The target was a Flavobacterium protein annotated as cytochrome c, mono- and diheme variants, and the sequence used may represent a single domain.

Target sequence: MKKLFYLVTILSATGFFLSSFRSVNASAYEEKNSYQDPKNGKIQYERHCMMCHKENGEGVAKSFPPLAKSDFLNADSDRAIRIVIHGLYEPIVVNGKKYENFMVPHKDMSDKDIADVLTYVYDSWGNNKTKITPEMVKKQRVKK

The starting design was a 63-residue minibinder: SKEAKLEFFDIMVGLQEYLHDQVDKNVSSKEERKRIKRMIRFRIVMIMHTFNKMLNILDDLAQ

Modelled complex:
């Protein structure tokens, strides 16, 4: 009787500990996987993009195109990936306005960081919420 | 810092605009104005890029 009660108590305590550990790990795992990592995306935007495209993606008239509500950005995400990796050296038209400044290449940014920053940009300022994955970035990186 | 990046950017855009205005006043050839303005834009962007990278390095070292 007493020995059976202790066995039931020990098994219950062990099950509770494993359930608590399992719940904590599942929550951490789900939080990690629910990110396209928007916190990292914003950090990478501030590090690499914000100086020219500004805090709210508004750009500068005639000089640096907006990323906010950008027809150019929203029309072709593969093109956006290529421009981040390889740079842009020709004038473009965004929302009917011409922009002539250069965009420097970011070949040293990781596939994950580029995926996170572009997902952040697409999820921001009234864009189309396209999700960019590291595999999508890797596919474009092999093109010169 | 973020404020330093944005302030430096505003200065560099102002410099680019000033230099473009000087080119318009002092260079009569349309083709030469385009060429010189393109060179100015490239150099300004490279200065901004270098400054941004330097500030990122300093931020990384401060952690």
């Amino acid at each position: 009787m007493k020995k059976l009660f202790y066995l039931v108590t020990i098994l219950s305590a062990t099950g509770f500990f494993l359930s608590s550990f399992r719940s904590v790990n599942a929550s951490a795992y789900e939080e990690k996987n629910s990110y396209q990592d928007p916190k990292n995306g914003k950090i990478q935007y501030e590090r690499h993009c914000m100086m020219c495209h500004k805090e709210n993606g508004e750009g500068v008239a005639k000089s640096f195109p907006p990323l906010a509500k950008s027809d150019f950005l929203n029309a072709d995400s593969d093109r956006a990936i290529r421009i981040v990796i390889h740079g842009l050296y020709e004038p473009i038209v965004v929302n009917g306005k011409k922009y002539e400044n250069f965009m420097v290449p970011h070949k040293d940014m990781s596939d994950k960081d580029i995926a996170d920053v572009l997902t952040y940009v697409y999820d921001s300022w009234g864009n189309n919420k396209t999700k960019i994955t590291p595999e999508m970035v890797k596919k474009q990186r092999v093109k010169k | 810092s973020k404020e330093a990046k944005l302030e430096f950017f505003d200065i560099m855009v102002g410099l680019q605009e000033y230099l473009h205005d000087q080119v318009d006043k002092n260079v009569s050839s349309k083709e030469e104005r385009k060429r010189i303005k393109r060179m100015i834009r490239f150099r300004i962007v490279m200065i901004m890029h270098t400054f941004n990278k330097m500030l990122n390095i300093l931020d990384d070292l401060a952690q």

The site combined a helical stretch of the target, including Arg47 and Met51, with loops bearing Lys54, Phe64, Glu100, Asn101 and Phe102. The binder faced it with two helices. All structures and changes in binding described here were computed, and none was confirmed by measurement.

The first variant carried Leu55→Gln, at a position in binder helix 2 with no stable target contact. It was a predicted improvement on the starting design and became the baseline. Gln55 made no lasting contact either, and binder Asp10 lost its salt bridge to target Lys54, so the contacts did not explain the gain.

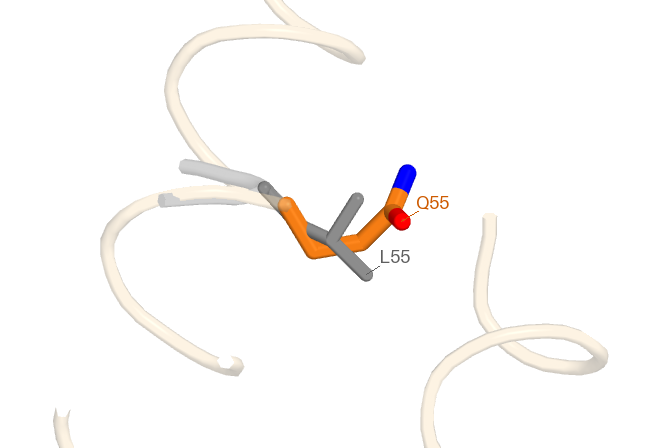
Leu55→Gln is shown with the old side chain in gray and the new in orange; target residues, blue in other close-ups, are too distant to appear. Each close-up shows one of several predicted models, with close polar atoms joined by dashes; the discussion ignores those that don't recur across predictions.

Phe42→Tyr added a hydroxyl to a helix 2 ring that rested against target Phe102. In this binder, the mutation left predicted binding about the same and was not kept. Tyr42 also lay against Phe102, suggesting that either aromatic ring could serve.

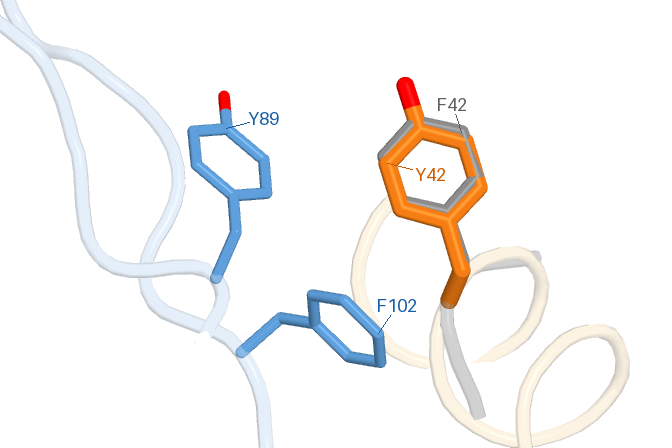
Phe42→Tyr is shown with target Tyr89 and Phe102.

Lys53→Pro replaced a helix 2 residue that only grazed target Asp108. The prediction was a large loss of binding, and the baseline stood. Pro53 had no persistent target contact. Proline lacks the amide hydrogen needed for helical hydrogen bonding, so it probably disturbed the helix beside the binder's contact residues Asn52 and Asn56.

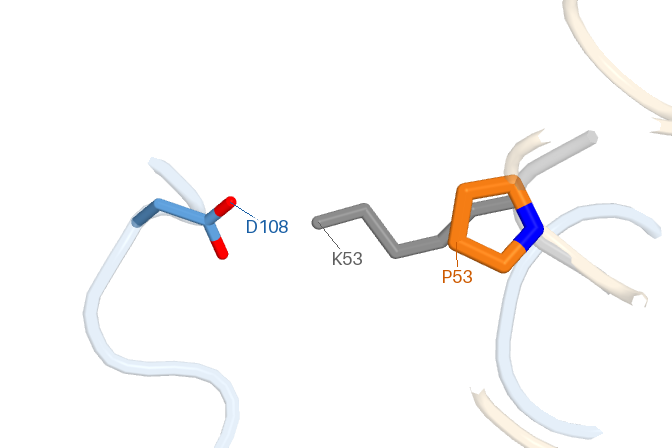
Lys53→Pro is shown with target Asp108.

Asn52→Gln lengthened a helix 2 side chain that hydrogen-bonded to the backbone of target Arg47 and packed against Met51. Computed affinity fell, and asparagine was retained. Gln52 instead engaged target His48 and its backbone, while binder Lys5 and Phe9 lost contacts and others formed elsewhere. The extra methylene apparently shifted the fit across the interface.

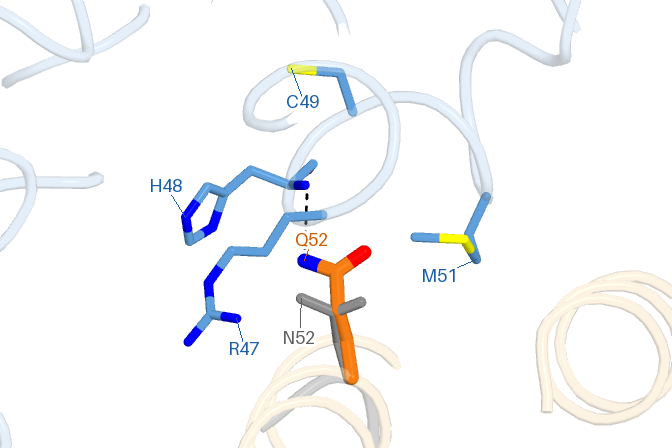
Asn52→Gln is shown with target Arg47, His48 and Met51, with the old binder overlaid on the new pose.

Val13→Thr and Gln16→Arg were combined in helix 1, where Val13 had no stable contact and Gln16 brushed target Asn101. The pair was predicted to stabilize binding and entered the baseline. Thr13 still lacked a steady partner and Arg16 only skimmed target Ser63, leaving no clear explanation in the contacts.

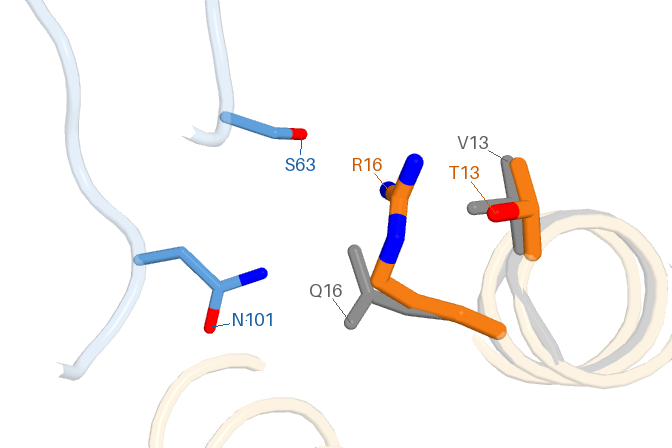
Val13→Thr and Gln16→Arg are shown with target Ser63 and Asn101.

The next variant joined Phe9→Ser and Arg16→Gln in helix 1 with Met54→Glu in helix 2. Phe9 had packed against target Met51, Cys52, Lys54, Val60 and Phe64; Arg16 had skimmed Ser63, and Met54 had no regular partner. Predicted binding got better, and all three mutations were carried forward.

Ser9 stayed against target Met51 and hydrogen-bonded to its backbone and to Lys54. The restored Gln16 bonded to target Asn101, while binder Glu54 remained unengaged. Binder Leu6 and Asp10 also gained contacts with target Lys54. A small polar residue at position 9 may have let helix 1 settle against that lysine, although no mutation was tested separately.

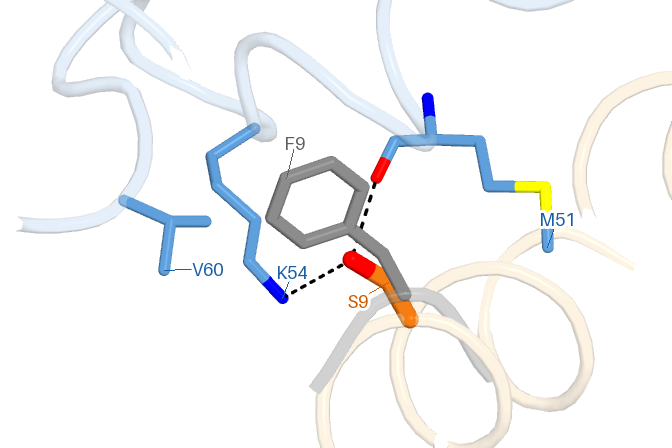
Phe9→Ser is shown with target Met51, Lys54 and Val60, with the old binder overlaid on the new pose.

Arg41→Gly and Val45→Glu altered helix 2. Arg41 had formed a salt bridge and backbone hydrogen bond with target Glu100, and Val45 had nestled against target Phe64, Asn101 and Phe102. The variant was a large predicted regression and was discarded. Gly41 scarcely reached Asn101, and Glu45 left Phe64, bonding to the backbone of target Val104. The lost salt bridge, glycine's flexibility and a charge on a nonpolar surface could each have contributed.

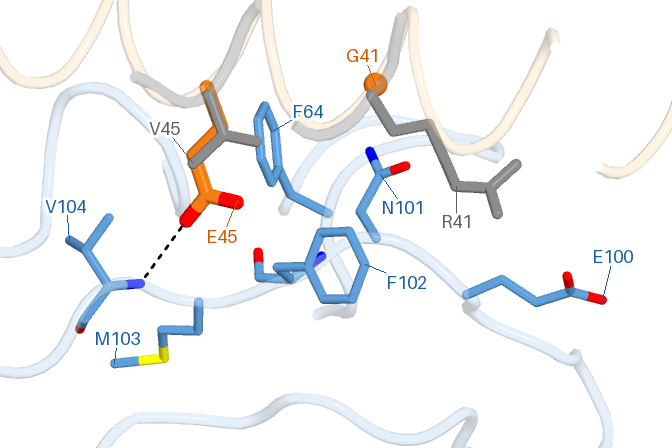
Arg41→Gly and Val45→Glu are shown with target Phe64 and Glu100 through Val104.

Lys5→His and Asn52→Trp changed one residue in each helix. Both originals touched target Met51, and they bonded to the backbones of target Glu46 and Arg47, respectively. The pair sharply reduced predicted binding and was dropped. His5 hardly met Met51, and binder Phe8 and Phe51 lost their packing against it. Trp52 bonded to both backbone sites, but its bulk may have displaced its neighbors.

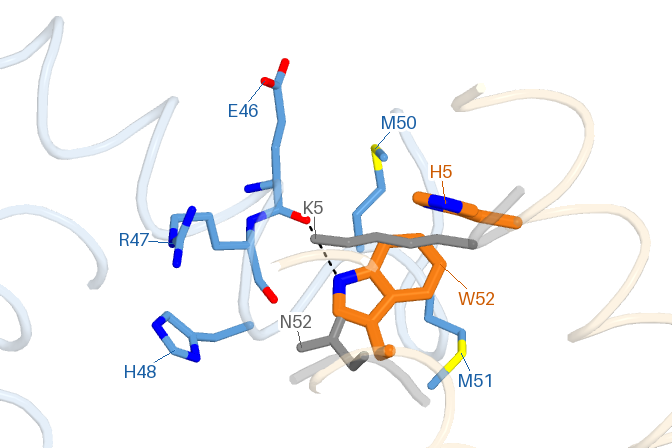
Lys5→His and Asn52→Trp are shown with target Glu46, Arg47, Met50 and Met51.

Ser9→Met and Asn52→Thr replaced the serine bonded to target Met51 and Lys54 and the asparagine bonded to Arg47. The computed result was a large loss, so neither was kept. Met9 recovered much of the earlier phenylalanine's packing but lacked serine's hydrogen bonds, while Thr52 only grazed Arg47 and Met51. Added nonpolar contact apparently could not replace the lost polar interactions.

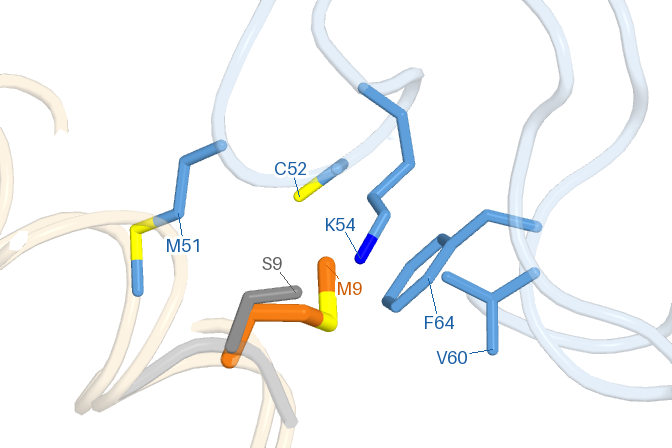
Ser9→Met is shown with target Met51, Cys52, Lys54, Val60 and Phe64.

Ile47→Glu and Thr50→Ile changed helix 2 positions that had no sustained target contact. Modelled affinity was essentially unaltered, and the baseline stayed. Neither new residue engaged the target steadily, which probably explained the tolerance.

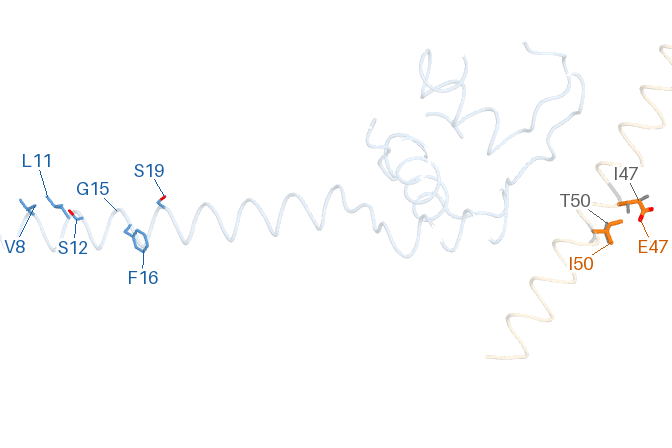
Ile47→Glu and Thr50→Ile are shown with target Leu11, Ser12, Gly15 and Phe16.

Val45→Thr, His49→Gln and Asp60→Ala ran along helix 2. Val45 had lain against target Phe64, Asn101 and Phe102, His49 had touched Val104, and Asp60 had paired with Arg47. The set was predicted to be neutral and was not adopted. Thr45 kept Phe102 and hydrogen-bonded to Asn101, Gln49 kept Val104, and Ala60 lost the salt bridge. That bridge was either dispensable or offset by the other changes.

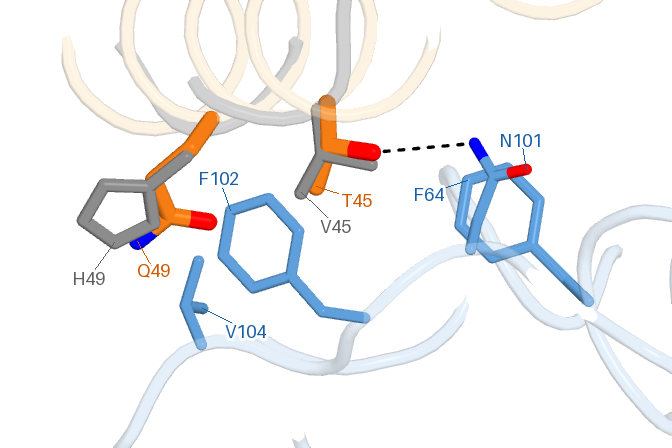
Val45→Thr and His49→Gln are shown with target Phe64, Asn101, Phe102 and Val104.

Glu54→Gln and Asn56→Tyr also lay in helix 2. Glu54 had no steady partner, whereas Asn56 packed against target Arg47 and bonded to its backbone. Predicted binding got much worse, and the pair was rejected. Gln54 stayed unengaged, while Tyr56 touched target Arg47 and His48 without the hydrogen bond. Losing that bond was a plausible cause, though it was not isolated.

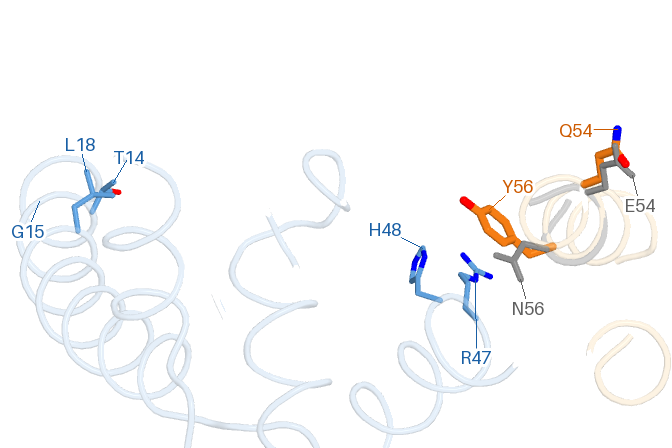
Glu54→Gln and Asn56→Tyr are shown with target Thr14, Leu18, Arg47 and His48.

Thr13→Tyr, Met48→Thr and Asp60→Glu spanned both helices. In this baseline, Thr13 touched target Val60, Ser63 and Phe64, Met48 lay against Met51 and Phe64, and Asp60 paired with Arg47. The variant was a steep predicted regression and was set aside. Tyr13 retained only Phe64 and Thr48 only Met51, while Glu60 preserved the salt bridge. Poorer packing around target Phe64 seemed the likeliest reason.

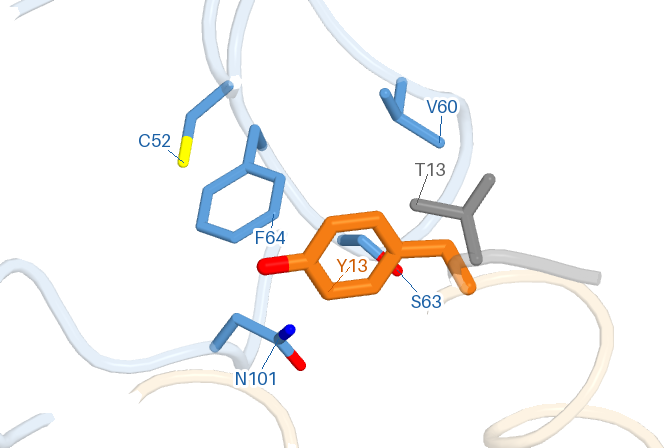
Thr13→Tyr is shown with target Val60, Ser63 and Phe64.

Ile44→Tyr, Met46→Glu and Ile47→Met clustered in helix 2. Of the old residues, only Met46 had a stable contact, with target Phe102. Together the mutations reduced predicted binding and were not retained. Tyr44 reached target Phe64 and Asn101, Glu46 merely brushed Val104, and Met47 found no partner. The loss of methionine's packing, along with some helix 1 contacts, may have outweighed the additions.

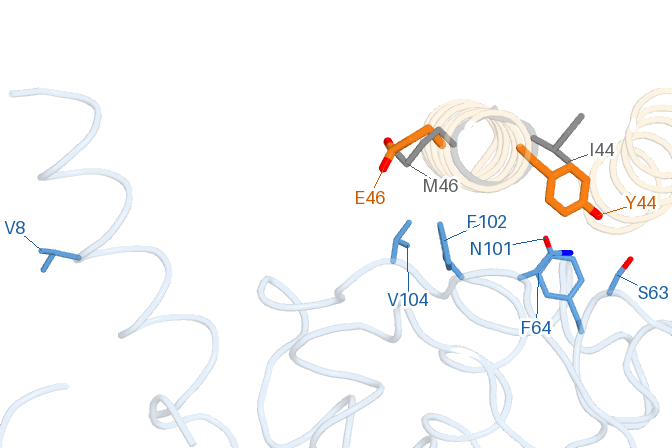
Ile44→Tyr and Met46→Glu are shown with target Phe64, Asn101, Phe102 and Val104.

Leu6→Val, Asp10→Asn and Met12→Phe altered helix 1. Leu6 had packed against target Met50 and Lys54, Asp10 had formed a salt bridge with Lys54, and Met12 had no lasting contact. The prediction was a loss of binding, and the baseline held. Val6 and Asn10 scarcely reached Lys54, and Phe12 remained unengaged. Shortening one side chain and neutralizing another probably loosened the hold on that lysine.

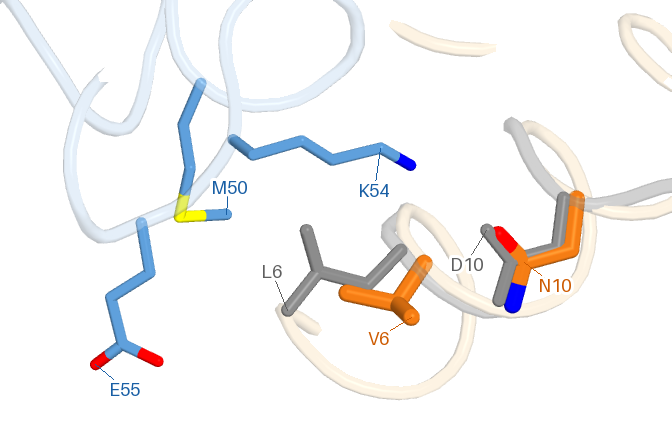
Leu6→Val and Asp10→Asn are shown with target Met50, Lys54 and Glu55.

His49→Asp placed an acid where helix 2 touched target Val104. Computed affinity stayed about the same, and histidine was kept. Asp49 still met Val104, as glutamine had, suggesting that this contact demanded no particular chemistry.

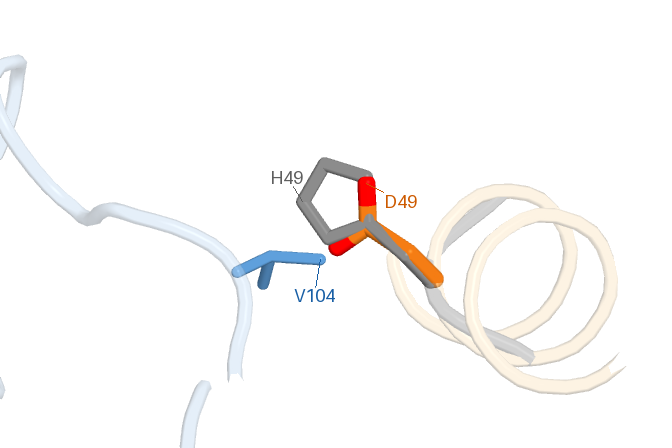
His49→Asp is shown with target Val104, with the old binder overlaid on the new pose.

Gln16→Asn shortened the helix 1 residue that hydrogen-bonded to target Asn101. It was predicted to be neutral for binding and was not adopted. Asn16 lost the bond and only grazed target Ser63, implying that the bond contributed little.

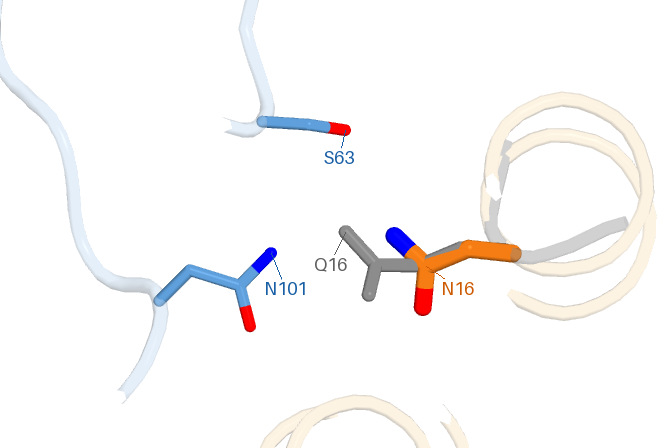
Gln16→Asn is shown with target Ser63 and Asn101.

The best design overall carried Phe9→Ser, Val13→Thr, Met54→Glu and Leu55→Gln, with position 16 back at its original glutamine. It was predicted to bind far better than the starting design, and its interface was modelled with confidence.

Final sequence: SKEAKLEFSDIMTGLQEYLHDQVDKNVSSKEERKRIKRMIRFRIVMIMHTFNKEQNILDDLAQ

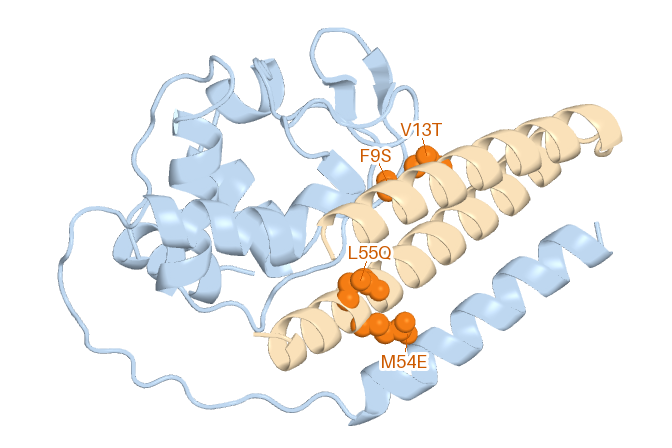
The final complex is shown with the target in pale blue, the binder in pale orange and the side chains that differ from the start as orange spheres.

Against this target, the predictions favored short amides at binder positions 52 and 56, both bonded to the backbone of target Arg47. The evidence was most direct for Asn52, where even glutamine was unfavorable. Combined mutations suggested further preferences: Lys5 beside target Met51; leucine, serine and aspartate at positions 6, 9 and 10 around target Lys54; and Arg41 opposite target Glu100. Over target Phe64 and Phe102, the favored binder placed compact residues at 13 and 45, methionines at 46 and 48, and an aromatic ring at 42.

Binder positions 16, 47, 49, 50 and 60 appeared more permissive. The predictions argued against proline within helix 2 and, less directly, against bulky aromatics at 13, 52 or 56, glycine at 41, and acids at 45 or 46 facing the target's aromatic patch.